Mutating a minibinder against a heavy-metal-associated domain

The starting design is an 81-residue minibinder that lays its second and fourth helices against a heavy-metal-associated domain-containing protein from Pseudomonadota. All structures and outcomes here are computed rather than measured, so read every effect on binding as a prediction.

Target, possibly one domain of the protein: MPSFDVRGMSCGHCVKAVTTSIHEIDPTAKVDVDLATGRVEVDSNRPADAIAKAIVEAGYEARPIS

Starting binder: SSPEARALLSLSDDELFLYVNSVFRRVHAMMVKRIGGRRERRRAARETVRLFKQLAEGVKDPSLREFIRGDVAKLEALLAQ

This is the structural model for those sequences.
Amino acid sequence: MPSFDVRGMSCGHCVKAVTTSIHEIDPTAKVDVDLATGRVEVDSNRPADAIAKAIVEAGYEARPIS
Amino acid sequence: SSPEARALLSLSDDELFLYVNSVFRRVHAMMVKRIGGRRERRRAARETVRLFKQLAEGVKDPSLREFIRGDVAKLEALLAQ
């Protein structure tokens, strides 16, 4: 289950924006966003690079945490 | 502010967020994926920046204002390339 360090999330609206972008490529994904740390965990049928691309397309930087 | 900005500022914060985010995503994708002509997508981005700056000036919720200004900064960075 991939985890990302997502930069640029400053408020709850950013959480909704990132979650919306991930759900466009996988509507069944379970997305957990910790706004205080910037960590995003995604349980998805899509590979981690597709999820990172979706986050970037929402306008945020996404770095995998491994 | 423009008549468009004033009309949008009459929306609830949730409605305004949905509008702003939907427009940003479309225009950002046009820029990043190079959809359509370069002049056309850059014009759309500049028009979006202009509108969003007006919205940010008028919105009362600081969290939503910060979100809108973040979208502006992202589009301005793409326009600078």

On binder helix 2, Phe17 rests against target His13, Lys16 and Ala17, and Phe24 against target Gly59. Arg25 reaches target Ser21 and Glu24, while His28 and Lys33 meet target Glu57. On binder helix 4, Ser63, Leu64, Glu66 and Phe67 gather along the target stretch from Ser10 to Ala17, and Lys74 lies over target Gly59 and Tyr60. Each round makes one binder mutation in the parent, meaning the best design so far.

Round 1 is H28S. The histidine touches target Glu57 and hydrogen bonds to its backbone. Predicted affinity decreases. The variant cannot be placed reliably on the target, though a plausible explanation is that serine is too short to reach that backbone.

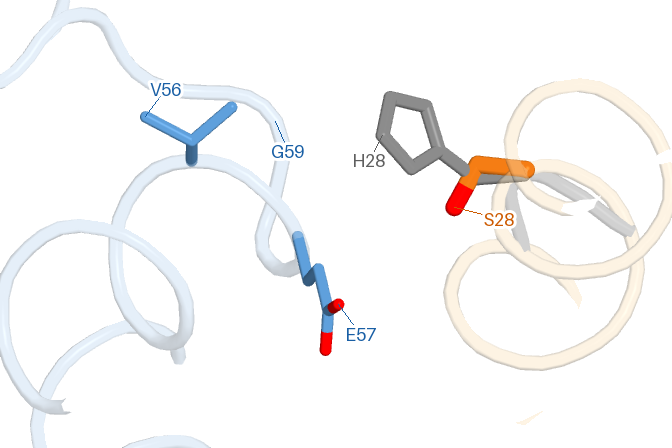
H28S overlaid on the parent's pose near target Val56, Glu57 and Gly59, with the old side chain gray, the new one orange and target residues blue. Dashes in these pictures mark polar contacts in a single prediction; some don't hold up in repeat predictions, and the text doesn't count them.

Round 2, H28R, replaces the same histidine at target Glu57. Predicted binding is much stronger, and this becomes the parent. Arg28 hydrogen bonds to the backbone of target Val56 and leans on Gly59, while binder Arg25 loses its packing against target Ser21. A longer, positive donor probably suits the exposed carbonyls at the end of this target helix.

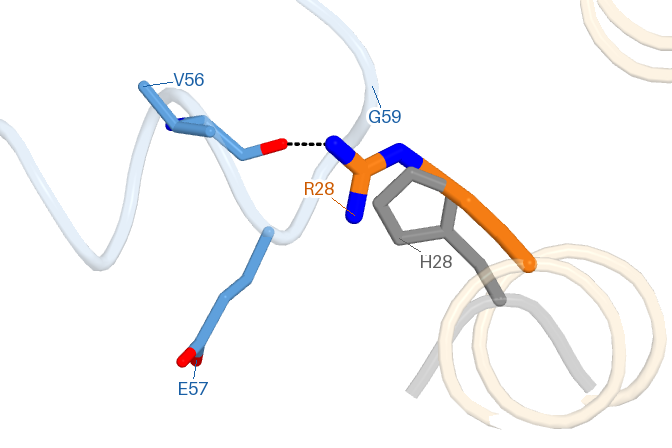
H28R beside target Val56, Glu57 and Gly59.

Round 3 tries K33R, where the lysine now only grazes target Glu57. The mutation is predicted to be tolerated, with no gain, and is not kept. Arg33 forms a salt bridge with Glu57, but an exposed ion pair may add little in competition with water.

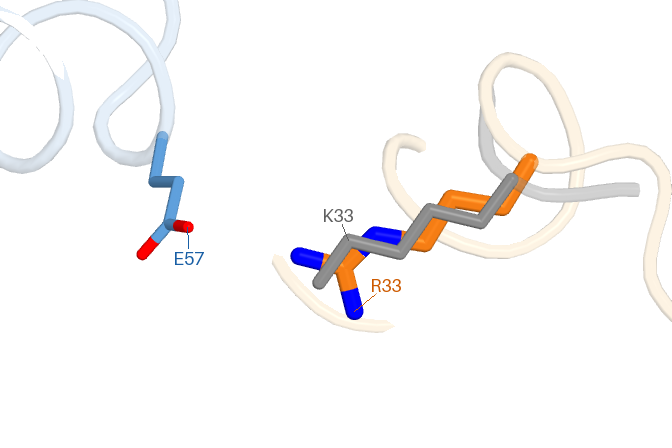
K33R with target Glu57.

In round 4, E66D shortens a glutamate that touches and hydrogen bonds to target Ser10. It scores level with the parent, which stays. Asp66 holds no steady target contact, suggesting that the bond to Ser10 contributes little.

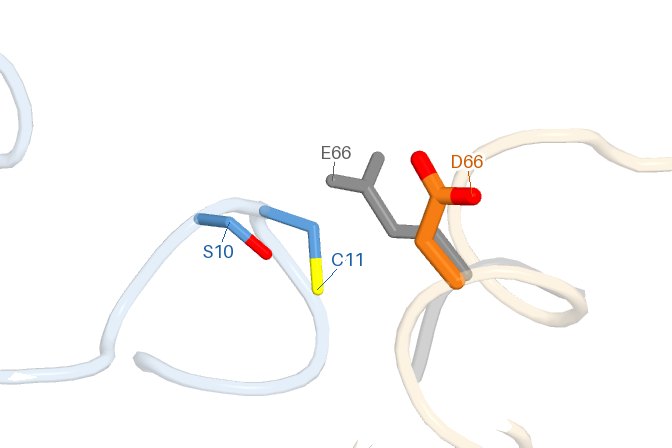
E66D near target Ser10 and Cys11.

Round 5, F17R, replaces the ring lying across target His13, Lys16 and Ala17. It is predicted to be very damaging. No dependable pose emerges, but the mutation presumably gives up nonpolar packing while bringing a positive charge close to Lys16.

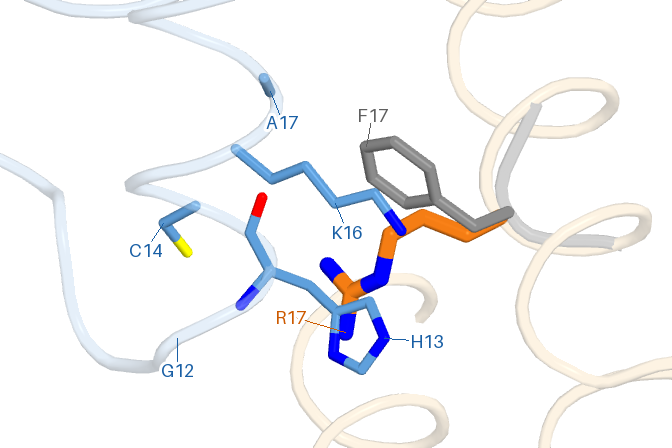
F17R overlaid on the parent's pose among target Gly12, His13, Cys14, Lys16 and Ala17.

Round 6 puts F17I over the same three target residues. The variant scores far below the parent, and its placement is again uncertain. Hydrophobicity alone seems insufficient, perhaps because a short, branched side chain cannot cover the patch as a flat ring does.

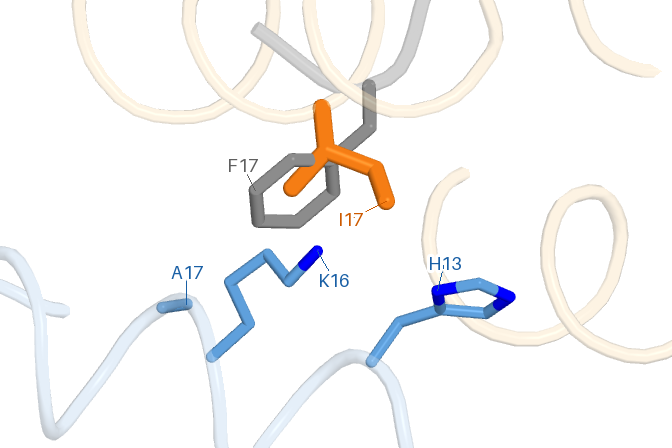
F17I with target His13, Lys16 and Ala17.

Round 7 is K74E, reversing the charge of the lysine that lies along target Gly59 and Tyr60. Predicted affinity decreases sharply. With no trustworthy pose, the reason is a guess: glutamate has less aliphatic length to offer the tyrosine, and its charge may be unwelcome near backbone carbonyls.

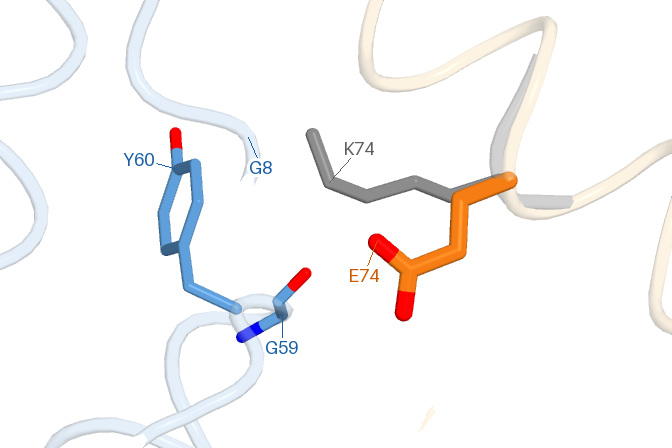
K74E overlaid on the parent's pose near target Gly8, Gly59 and Tyr60.

Round 8 makes R25K, at an arginine that forms a salt bridge with target Glu24. The variant is superior by the score and is carried forward. Lys25 keeps the bridge and adds a hydrogen bond to target Ser21, although binder Arg28 comes off target Gly59. The compact amine may fit between Ser21 and Glu24 more easily than a broad guanidinium group.

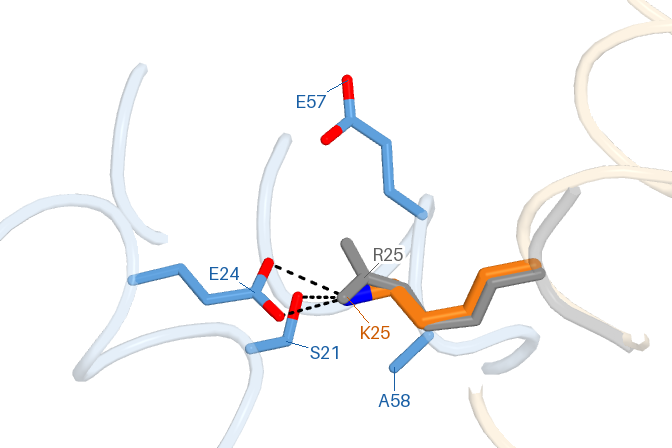
R25K with target Ser21, Glu24, Glu57 and Ala58.

Round 9, S63D, changes a serine that hydrogen bonds to target His13. Predicted affinity increases, and the mutation joins the parent. Asp63 retains that bond, adds bonds to the backbone of target Gly12 and His13, and nestles against Cys11 and His13. Binder Glu66 also gains contact with target Cys11. The first turn of a helix exposes backbone NH groups, so the carboxylate probably caps the target helix beginning at Gly12.

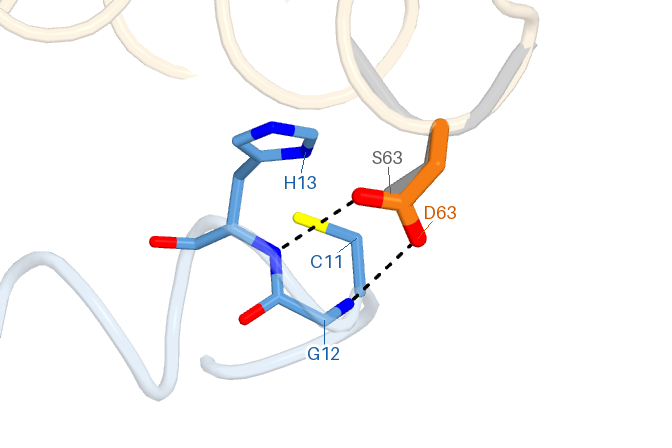
S63D beside target Cys11, Gly12 and His13.

Round 10 is F24Q, at the ring covering target Gly59. Predicted binding is weaker. Gln24 hydrogen bonds to the backbone of target Ala58, but the Gly59 packing goes, as does the packing binder Arg28 now has against target Val56. Glycine leaves a flat patch of backbone open, which apparently rewards a ring more than one polar bond.

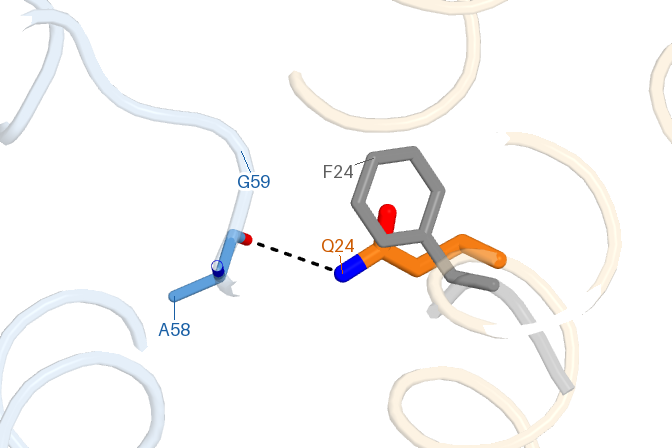
F24Q near target Ala58 and Gly59.

In round 11, R28M replaces the arginine that touches target Val56 and bonds to its backbone. The result is far inferior by the score. Met28 rests on target Glu57 but cannot donate the hydrogen bond. Binder Lys25 also loses its bond to target Ser21, and binder Asp63 its contacts with target Cys11 and Gly12. Length without a donor appears inadequate here.

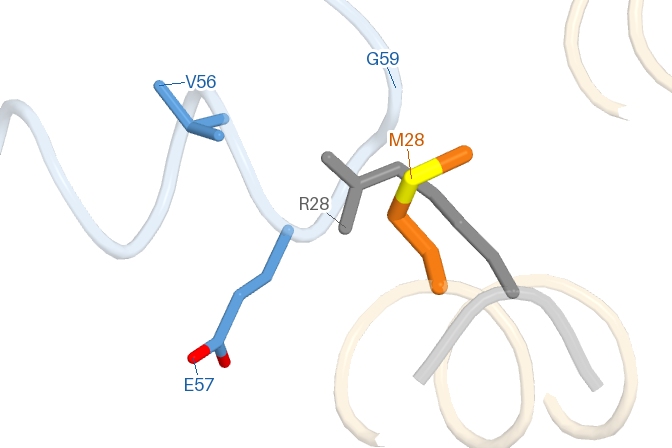
R28M with target Val56, Glu57 and Gly59.

Round 12 returns to E66D, now with the glutamate bonded to target Ser10 and touching Cys11. Predicted affinity is essentially unchanged, so Glu66 stays. Aspartate again makes no lasting contact, which supports the idea that these interactions are dispensable.

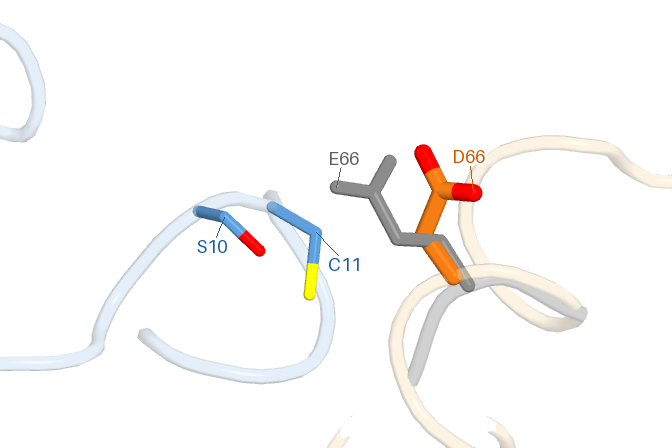
E66D in the current parent, near target Ser10 and Cys11.

Round 13 tries D61L in a binder loop, where the aspartate only brushes target His13. It scores about the same and is set aside. Leucine is just as marginal a contact, probably too peripheral for its chemistry to matter.

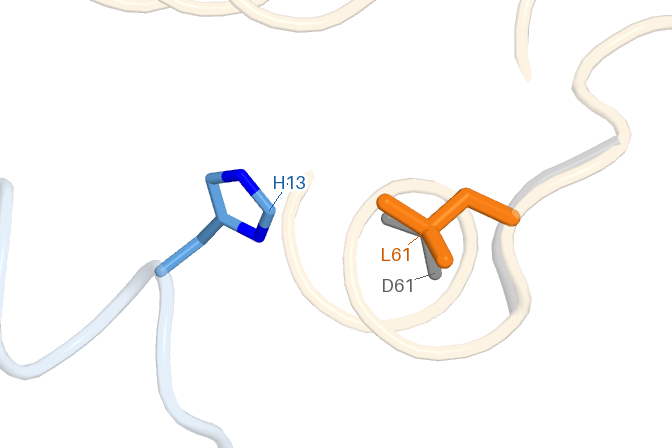
D61L with target His13.

Round 14 is F17N, at the ring on target His13, Lys16 and Ala17. It scores below the parent. Asn17 bonds to the His13 backbone and touches Lys16, and binder Asn21, Phe24 and Lys25 pick up contacts with target Ala17, Ala58 and Glu57, respectively. However, binder Arg28 and Asp63 lose their bonds to the target backbone. The ring may help seat the whole interface, a job that arginine and isoleucine also seem unable to do.

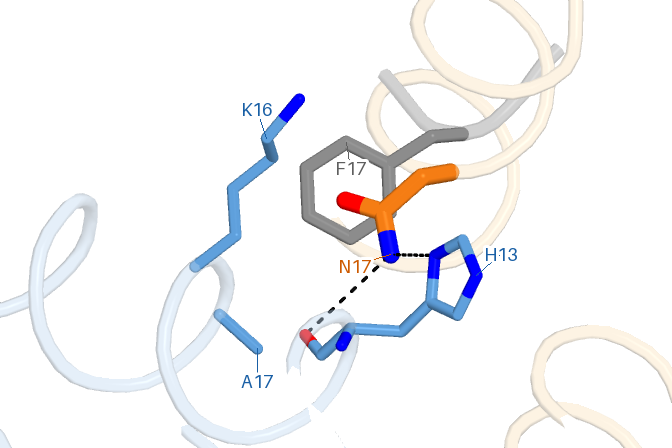
F17N beside target His13, Lys16 and Ala17.

Round 15, D63L, swaps out the aspartate that touches target Cys11 and bonds to Gly12 and His13. Predicted binding is far weaker. Leu63 merely skims Cys11 and His13, and binder Glu66 and Phe67 both lose contact with target Cys11. Leucine's side chain accepts no hydrogen bonds, which fits the capping explanation.

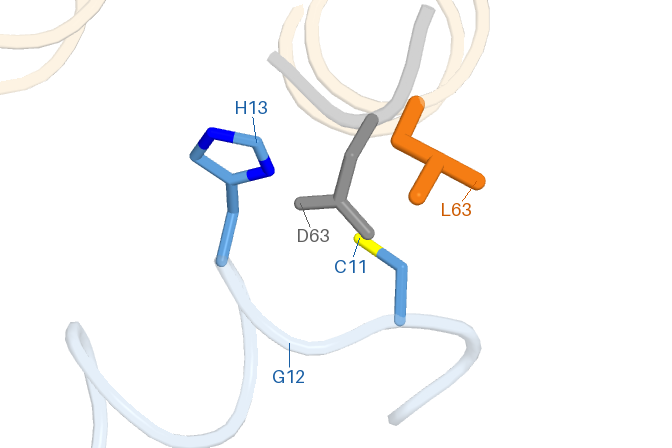
D63L with target Cys11, Gly12 and His13.

Round 16 makes R28K, at the arginine that lies against target Val56 and bonds to its backbone. This is predicted to be tolerated but brings no advantage, so Arg28 remains. Lysine keeps the backbone bond and rests on target Gly59. Taken with histidine, serine and methionine, it suggests that the position needs a long, positive donor.

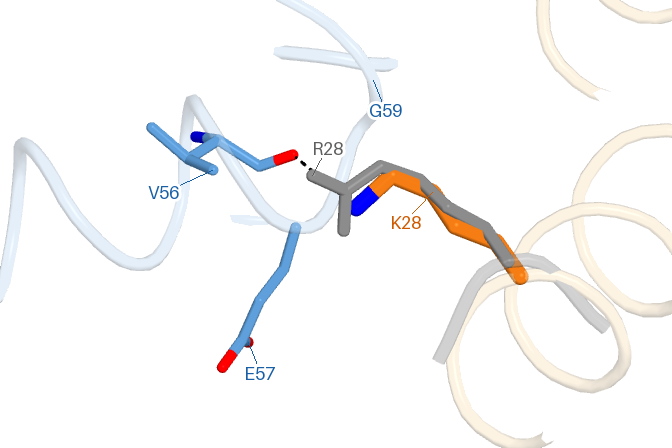
R28K near target Val56, Glu57 and Gly59.

Round 17 is R34G, at a binder loop arginine with no stable target contact. Predicted binding hardly moves, and the parent is retained. Glycine makes no steady contact either, as expected for a position outside the interface.

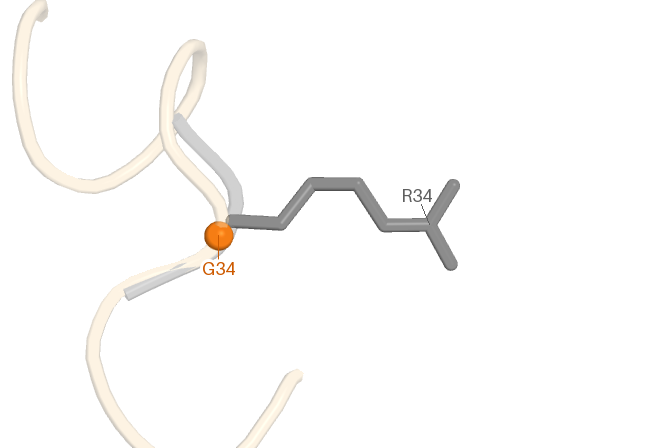
R34G, with no target residue close enough to draw.

In round 18, F67L replaces a ring that spans target Cys11, His13, Cys14 and Ala17. Predicted affinity decreases greatly. Leu67 reaches only His13 and Cys14, and binder Asp63 loses its hydrogen bonds to target Gly12 and His13. The larger ring probably both fills this surface and holds the neighboring cap in position.

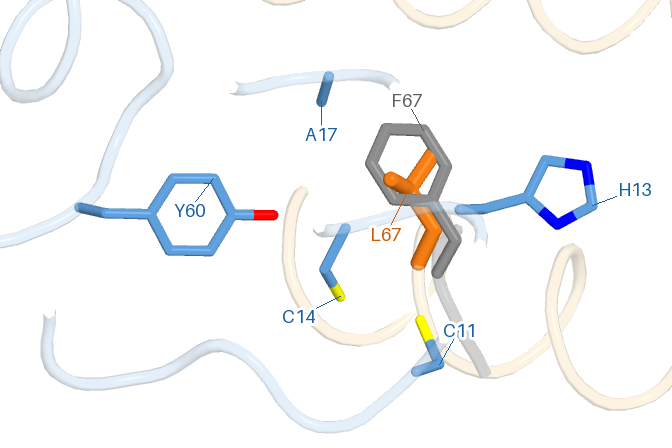
F67L among target Cys11, His13, Cys14, Ala17 and Tyr60.

The best design is the parent from round 9, carrying H28R, R25K and S63D. It scores far above the start, and its interface is modeled with confidence.

Final binder: SSPEARALLSLSDDELFLYVNSVFKRVRAMMVKRIGGRRERRRAARETVRLFKQLAEGVKDPDLREFIRGDVAKLEALLAQ

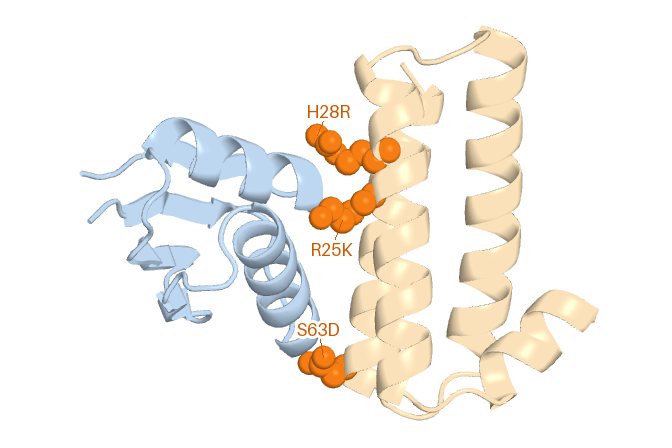
The final complex, with the target pale blue, the binder pale orange and the side chains changed by R25K, H28R and S63D as orange spheres.

For this target, the predictions favor aromatic packing combined with polar groups that meet the backbone at helix ends. Binder positions 17 and 67 prefer phenylalanine against the surface around target His13 and Ala17, as does position 24 over target Gly59. Position 63 favors aspartate at the backbone of target Gly12 and His13, and position 28 favors arginine or lysine reaching the backbone of target Val56. Lysine suits position 25, between target Ser21 and Glu24, and position 74, along target Gly59 and Tyr60.

The changes tried at binder positions 33, 34, 61 and 66 make little predicted difference. The models argue against trading the rings for aliphatic or polar side chains, putting leucine at 63, using a short or nonpolar residue at 28, or placing an acid at 74.